# Side-chain choices in a minibinder for a Vibrio SprT-like protein

The target was an SprT-like domain-containing protein from Vibrio.

Target sequence: MDIELSYKAKQVMVDCISLAQQAFKRSFPIPSITFNVRGKAAGKAYLQLNQIRLNPILFRENPQAFLEEVIPHEVAHLITYQVYGRVRPHGKEWRGGMGT

Starting binder sequence: MSKAELRRRILSTLENEFGKYIRERGVSVEEFADMVTAVVYKNRGESPDYIADMLQNAVERMIEKPEYITDFFEIALIAMYAAYGLEDFQIVEY

The two are predicted to dock like this:
Amino acid sequence: MDIELSYKAKQVMVDCISLAQQAFKRSFPIPSITFNVRGKAAGKAYLQLNQIRLNPILFRENPQAFLEEVIPHEVAHLITYQVYGRVRPHGKEWRGGMGT
Amino acid sequence: MSKAELRRRILSTLENEFGKYIRERGVSVEEFADMVTAVVYKNRGESPDYIADMLQNAVERMIEKPEYITDFFEIALIAMYAAYGLEDFQIVEY
């Protein structure tokens, strides 16, 4: 994995977390990020681990799409889980979190 | 929880939810369950992140085709979370 691309991916992720902390007025833990996805998927968010994994082959092929779209998309899922997922075991409470 | 009970729960999830997928890729469901059980049991008490890393490493050693590794890693995580009665493990793909 290219060290510069890895660094840029982490910077985008941290920036997304900073924006979410401002928007929701709370802290969010910084996710971990690794580059070990293979196959057709560009990336995956492992919600309970607070972790993003990226496909380094696809990332190297199109770095800007990952930095601008893939990474922010996966971070958004982690944030959504942090805000809404803790009420999910009872099935009904996610709507309250959507209003923030 | 005993190792035998852990295995029973892991095998149940693998068979019921992923049995066809696993067999279609030439992998024994029982052999995969044994590997997942061994890793999880050996590392009981460690953080989920640590156990996930150990599962990734074990799947990489067992699964010959690189394009299957991520799927089998995710299946192992799902089976582990189900065995402990935790909420359904959630993975979101781009």
């Amino acid at each position: 994995m290219d060290i510069e691309l890895s660094y840029k991916a982490k910077q985008v992720m941290v920036d997304c977390i900073s924006l979410a902390q401002q928007a929701f007025k709370r802290s969010f833990p910084i996710p971990s990020i690794t580059f070990n996805v293979r196959g057709k998927a560009a990336g995956k968010a492992y919600l309970q681990l607070n972790q993003i994994r990226l496909n380094p082959i696809l990332f190297r092929e199109n770095p800007q799409a990952f930095l601008e779209e893939v990474i922010p998309h996966e971070v958004a899922h982690l944030i959504t889980y942090q805000v809404y997922g803790r009420v999910r075991p009872h099935g009904k409470e996610w709507r309250g979190g959507m209003g923030t | 929880m005993s190792k035998a009970e852990l295995r029973r729960r892991i095998l149940s999830t693998l068979e019921n939810e992923f049995g066809k997928y696993i067999r279609e890729r030439g992998v024994s469901v029982e052999e995969f369950a044994d590997m997942v059980t061994a890793v999880v049991y050996k590392n009981r008490g460690e953080s989920p992140d640590y156990i996930a890393d150990m599962l990734q490493n074990a799947v990489e050693r067992m699964i010959e085709k690189p394009e299957y590794i991520t799927d089998f890693f995710e299946i192992a995580l799902i089976a582990m979370y189900a065995a402990y009665g935790l909420e359904d493990f959630q993975i979101v793909e781009y």

Every structure and binding outcome described here was predicted by computer rather than measured.

## Round 1: Y94H

Replacing the binder's C-terminal tyrosine with histidine was predicted to diminish binding, so the starting design remained the running best. Tyr94 had rested against the target's Glu69, Val70 and His73 and hydrogen-bonded to Glu69, while its backbone bonded to target Ala42, Gly43 and Glu74. The variant could not be placed reliably on the target. Histidine's smaller ring may have been unable to span this site.

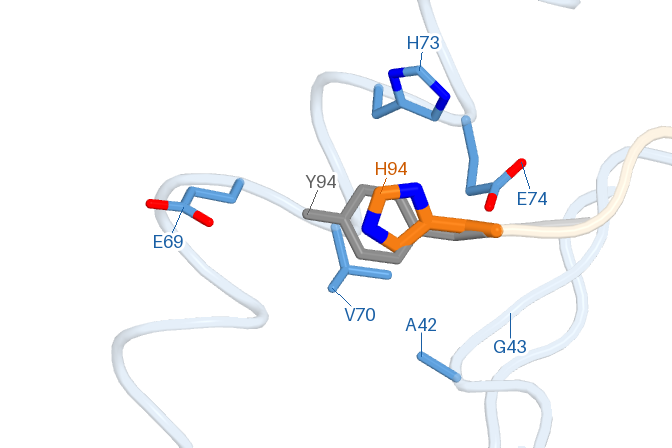
Y94H near target Glu69, Val70 and His73, with the old side chain in gray, the new one in orange and target residues in blue. These views use one predicted model apiece and draw its polar contacts as dashes; only those that persist from model to model count as bonds in the text.

## Round 2: Y81L

Y81L, in the binder's fourth helix, was predicted to be harmful and was dropped. The binder's Tyr81 had leaned against target Gln48, and with leucine no dependable model of the complex emerged. A flat aromatic ring may suit a glutamine neighbor better than a shorter, branched side chain does.

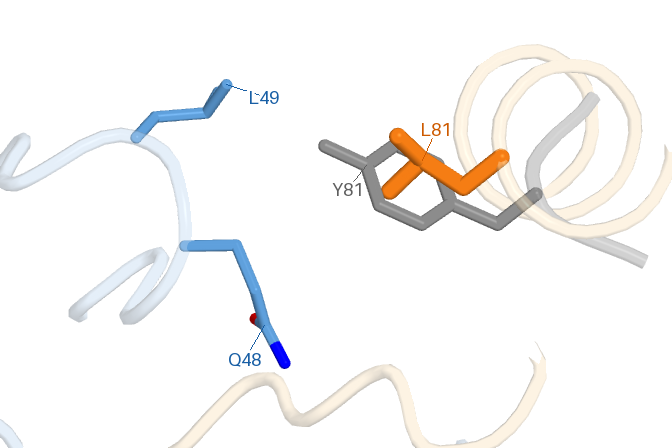
Y81L beside target Gln48 and Leu49.

## Round 3: F89M

With F89M, in the loop after the fourth helix, the design was predicted to bind better and became the running best. Methionine kept phenylalanine's contacts with target Tyr46, Gln48 and Leu49. Elsewhere, the binder's Ile51, Leu77 and Gln90 gained contacts with target Trp94, Leu49 and Gln48, respectively. A side chain that was still hydrophobic but more flexible perhaps let the surfaces settle together.

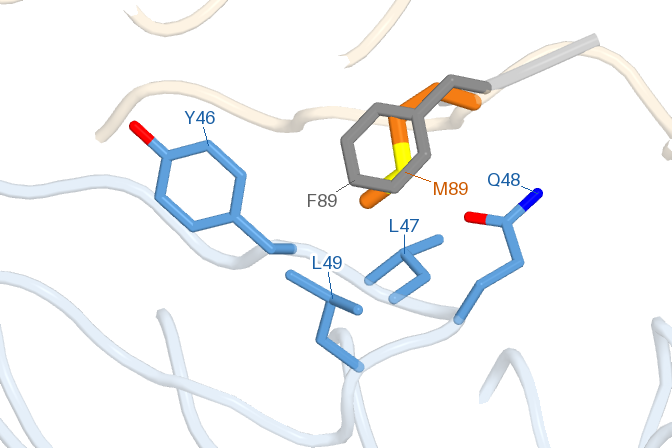
F89M with target Tyr46, Gln48 and Leu49, the old binder overlaid on the new pose.

## Round 4: E74D

Shortening an acidic side chain in the fourth helix with E74D was predicted to boost binding, and the mutation was carried forward. Like glutamate, aspartate formed a salt bridge with target Lys44 and a hydrogen bond with target Tyr46, but it traded packing against Lys44 for contact with target Trp94.

The binder shifted, so that its Asp71 also paired with Lys44 and its Thr70 met target Val37, although some hydrophobic contacts with target Leu49 and Met98 disappeared. The extra charge pairing may have outweighed those losses.

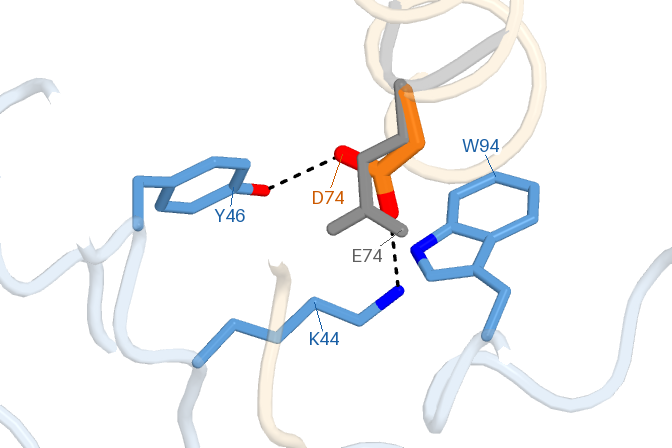
E74D with target Lys44, Tyr46 and Trp94, the old binder overlaid on the new pose.

## Round 5: I91L

I91L, in the binder's short strand, was predicted to be severely damaging and was not kept. Ile91 had nestled against target Lys44, Tyr46 and Trp94, whereas the variant's position was uncertain. The two residues are the same size, but isoleucine branches at the β-carbon, next to the backbone. That shape favors strands and may have held this segment in place.

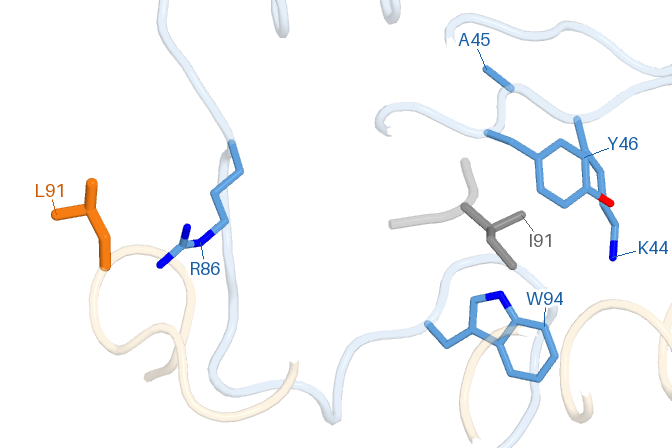
I91L with target Lys44, Tyr46 and Trp94, the variant overlaid on the earlier pose.

## Round 6: Q90E

Adding a negative charge just before the strand with Q90E was predicted to be deleterious, so glutamine stayed. Both residues touched target Leu47 and Gln48 and held them through backbone hydrogen bonds. Glutamate added a bond to Gln48 but lost contact with target Arg86 and a bond to the backbone of target Val87. This spot may prefer a neutral amide, which can donate hydrogen bonds as well as accept them.

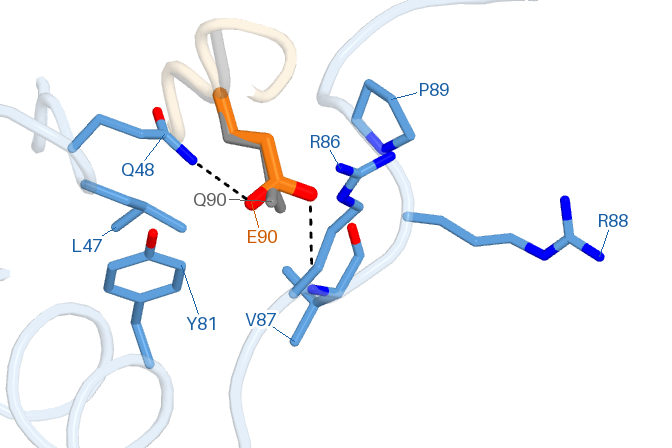
Q90E among target Leu47, Gln48, Arg86 and Val87.

## Round 7: D49Q

In the third helix, D49Q was predicted to be advantageous and joined the running best. The binder's Asp49 had only grazed target Leu49, but glutamine lay against that residue and hydrogen-bonded to its backbone. The binder also moved, bringing its Ile51, Met80 and Tyr84 onto target Met98. A longer, uncharged side chain plausibly reached the backbone more easily and sat more comfortably beside leucine.

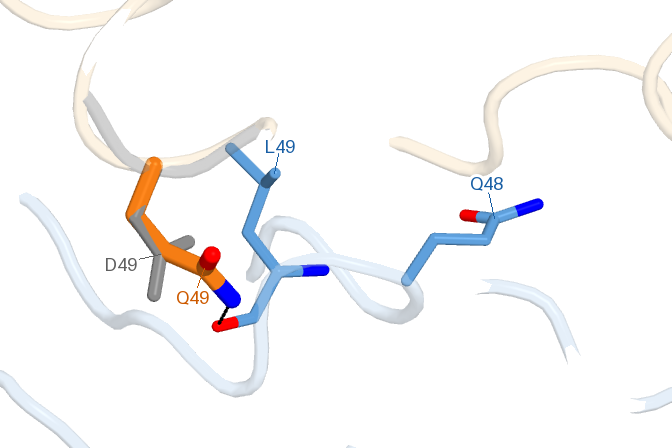
D49Q with target Gln48 and Leu49, the old binder overlaid on the new pose.

## Round 8: D88P

The loop mutation D88P was predicted to be beneficial and was retained. Proline preserved aspartate's backbone hydrogen bond to target Gln48. The binder's neighboring Glu87 exchanged its side-chain contacts with Gln48 for a backbone bond, and its Met80 lost touch with target Trp94. Because proline restricts backbone rotation, it may have steadied the loop in a useful shape.

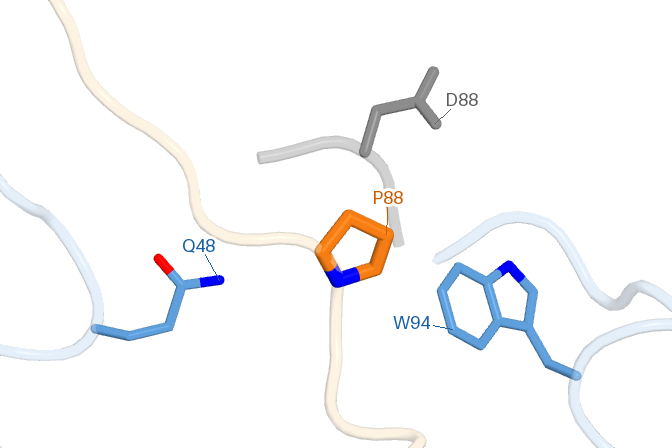
D88P with target Gln48 and Trp94.

## Round 9: M89N

A design carrying M89N in the same loop was predicted to bind far worse and was set aside. Asparagine still touched target Gln48, as methionine had. However, binder Gln49 no longer rested on target Leu49, and binder Glu87 lost its hydrogen bond to target Tyr81. Together with round 3, this suggested that position 89 favored a long, pliable, nonpolar side chain.

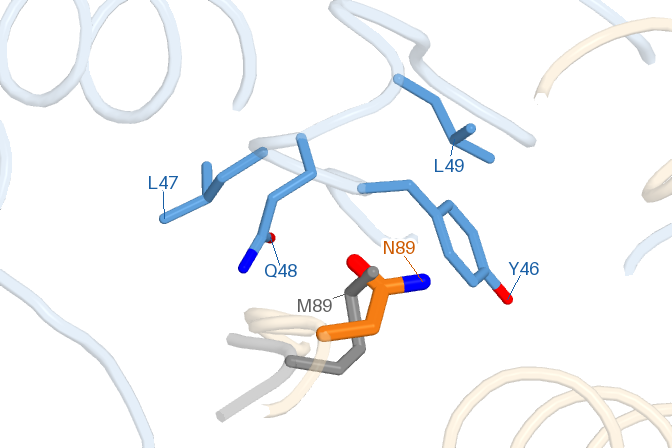
M89N beside target Tyr46, Gln48 and Leu49.

## Round 10: R9L

R9L, in the first helix, was predicted to be neutral, leaving the running best unchanged. Neither arginine nor leucine made lasting contact with the target. The binder's Arg44, Pro48 and Ile51 picked up contacts with target Gly99, Leu49 and Trp94, respectively, without evident benefit.

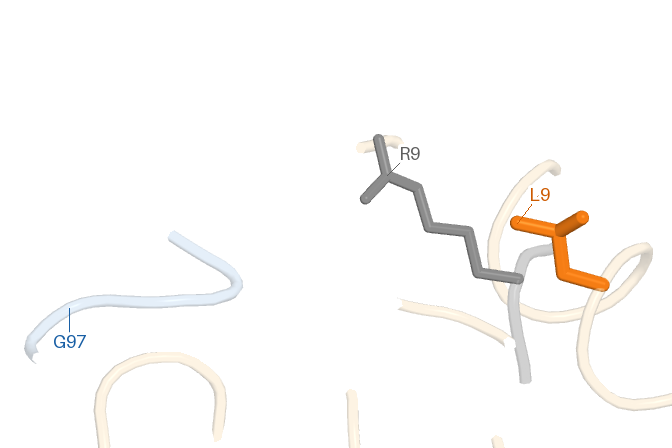
R9L with target Gly97.

## Round 11: Q90F

Putting phenylalanine at loop position 90 was predicted to diminish binding sharply, and the mutation was discarded. The backbone bonds to target Leu47 and Gln48 survived, and the ring additionally reached target Tyr81 and Arg86. The binder shifted, bringing its Phe18, Asp74 and Ile75 against target Trp94. These added contacts did not explain the result, though the bulky ring may have forced a less favorable overall fit.

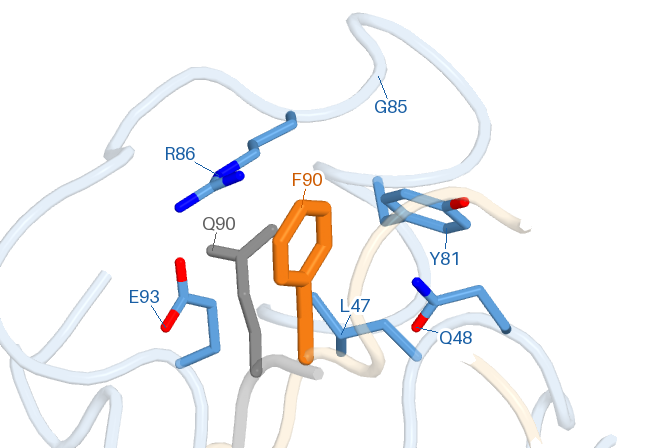
Q90F among target Leu47, Gln48, Tyr81 and Arg86.

## Round 12: R9S

Serine at position 9 of the first helix was predicted to be harmless but offered no gain, so arginine stayed. Neither engaged the target consistently. The contacts gained in round 10 appeared here too, while binder Glu87 lost its backbone bond to target Gln48. Charged, hydrophobic and small polar residues thus fared alike, as might be expected outside the interface.

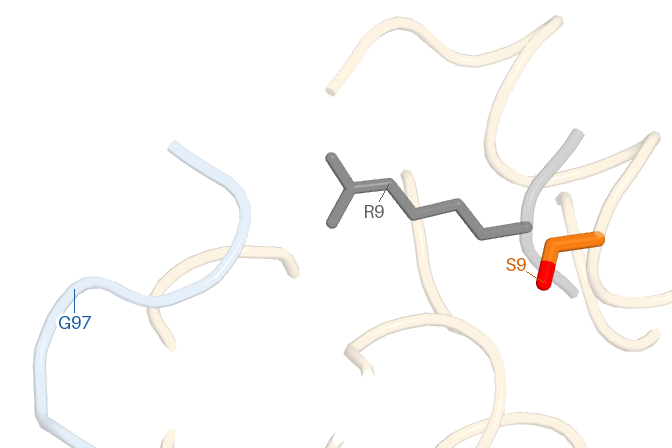
R9S with target Gly97.

## Round 13: Q90Y

The loop mutation Q90Y was predicted to be harmful and was not adopted. Tyrosine maintained glutamine's contacts with target Leu47 and Gln48 and also touched target Glu93. The binder again moved, with its Phe18 and Ile78 meeting target Trp94. Glutamine had now outranked an acid and both aromatics, suggesting a preference for a slender, neutral, polar side chain.

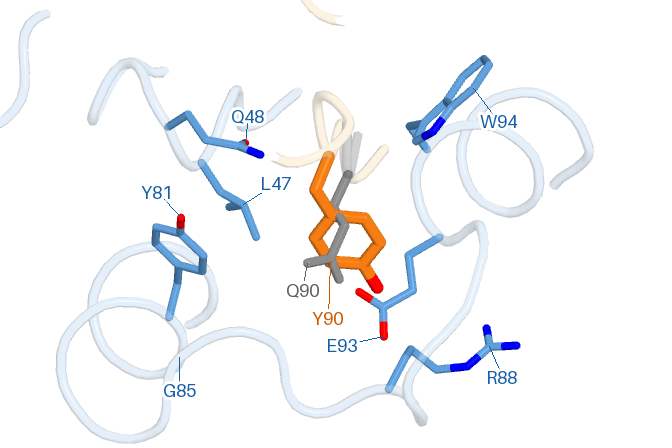
Q90Y among target Leu47, Gln48, Glu93 and Trp94.

## Round 14: E87Y

E87Y, earlier in that loop, was predicted to be tolerated, ranking about level with the running best without replacing it. Glu87 had hydrogen-bonded to target Tyr81 and, through its backbone, to target Gln48, while touching target Arg88. Tyrosine instead hydrogen-bonded to Arg88, touched target Gly91 and paired backbones with target Lys92. The new interactions apparently made up for the old.

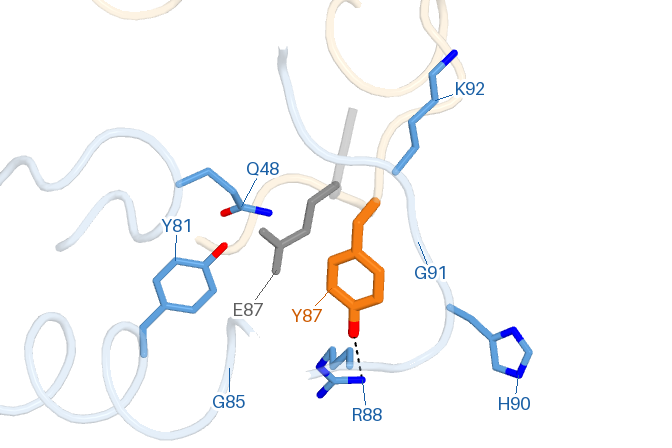
E87Y near target Tyr81, Arg88, Gly91 and Lys92.

## Round 15: I91Y

With I91Y in the strand, the design was predicted to bind much worse, so isoleucine remained. Tyrosine still lay against target Lys44 and Tyr46, but the binder was displaced. Its Asp71 lost the salt bridge to Lys44, and its Thr70 and Val92 parted from target Val37 and Leu47. New salt bridges from binder Glu87 and Glu93 to target Arg86 and Lys44 evidently did not compensate. As in round 5, isoleucine's compact, β-branched shape seemed to matter.

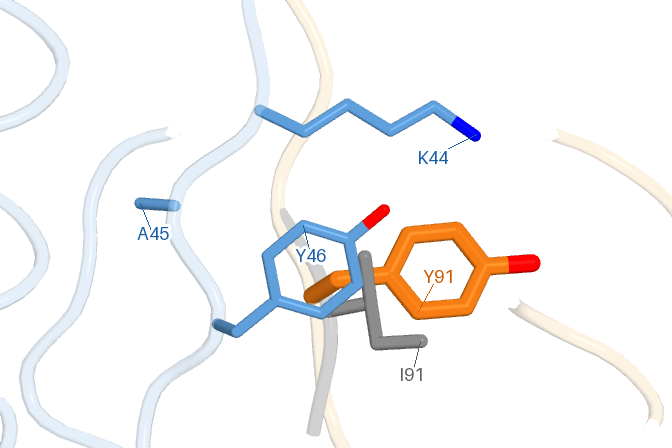
I91Y beside target Lys44, Ala45 and Tyr46.

## Round 16: V92E

At the next strand position, V92E was predicted to be neutral and was not carried forward. Glutamate reproduced valine's backbone pairing with target Ala45 and its contacts with target Leu47 and His77. The pose changed, and binder Tyr94 gained a backbone bond to target Ala42. Position 92 may rely mainly on its backbone, with glutamate's methylene groups standing in for valine.

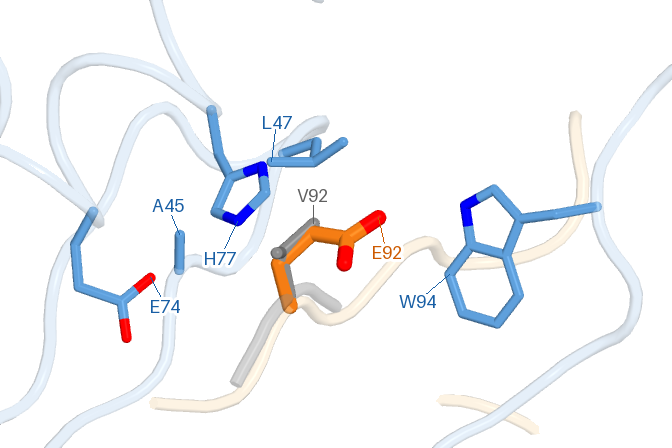
V92E near target Ala45, Leu47 and His77.

## Round 17: E87T

Threonine at loop position 87 was predicted to be highly deleterious, and the running best stood. Glutamate had engaged target Gln48, Tyr81 and Arg88, but the variant gave no trustworthy bound arrangement to compare. Since tyrosine had been tolerated, lost charge alone was an unlikely cause. Threonine may have been too short, or its branching may have distorted the loop.

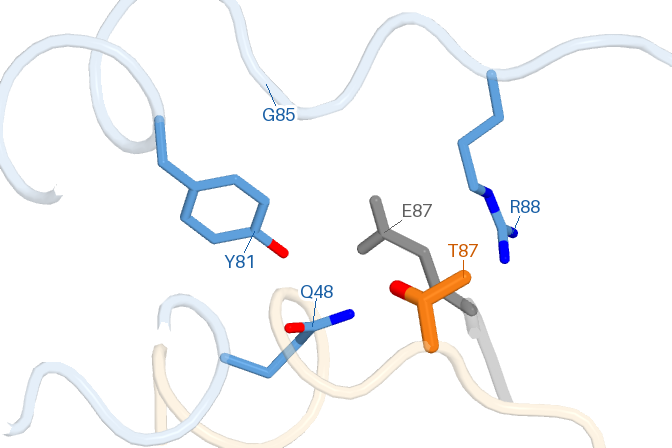
E87T with target Gln48, Tyr81 and Arg88, the variant overlaid on the earlier pose.

## Round 18: E67D

E67D, near the start of the fourth helix, was predicted to leave binding about the same and was not kept. Glutamate had only brushed target Gly39, while aspartate sat more firmly against it. The charge was unchanged, and this peripheral contact probably contributed little.

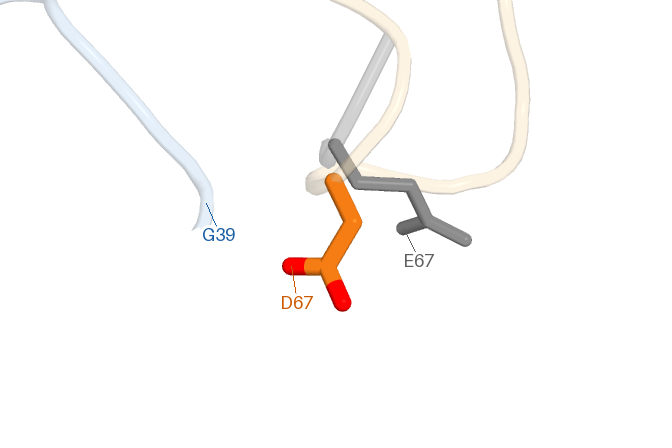
E67D beside target Gly39.

## The overall best design

The best design came from round 8 and combined D49Q, E74D, D88P and F89M. It was predicted to bind far better than the starting design, and its interface was modelled with confidence.

Its sequence: MSKAELRRRILSTLENEFGKYIRERGVSVEEFADMVTAVVYKNRGESPQYIADMLQNAVERMIEKPEYITDFFDIALIAMYAAYGLEPMQIVEY

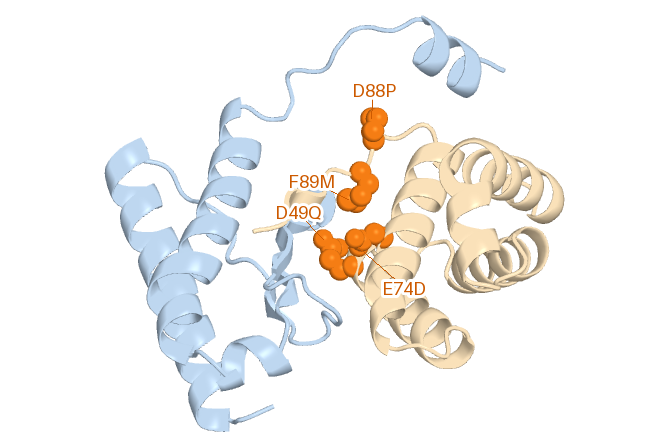
The whole final complex, with the target in pale blue, the binder in pale orange and side chains that differ from the start as orange spheres.

## What this target wants from a binder

The predictions favored a binder whose C-terminal segment paired backbones with the target, joining binder Gln90, Val92 and Tyr94 to target Leu47, Ala45 and Gly43. Along that segment they preferred a neutral amide at 90, β-branched isoleucine at 91 and tyrosine at 94, while 92 accepted valine or glutamate. The preceding loop did best with a long side chain at 87, proline at 88 and flexible, hydrophobic methionine at 89.

The helices supplied the rest of the modelled interface. Binder Asp71 and Asp74 paired with target Lys44, with the shorter acid preferred at 74, and binder Phe73 and Leu77, which were never varied, covered target Tyr46. Aromatic Tyr81 and uncharged Gln49 on the binder suited target Gln48 and Leu49, respectively. Binder positions 9 and 67 were indifferent to the mutations tried.

The predictions argued most strongly against leucine or tyrosine at binder position 91, phenylalanine at 90, asparagine at 89 and threonine at 87. They also disfavored glutamate or tyrosine at 90, leucine at 81 and histidine at 94. Around this loop and strand, they favored side chains of the fitting shape over ones that merely touched more of the target.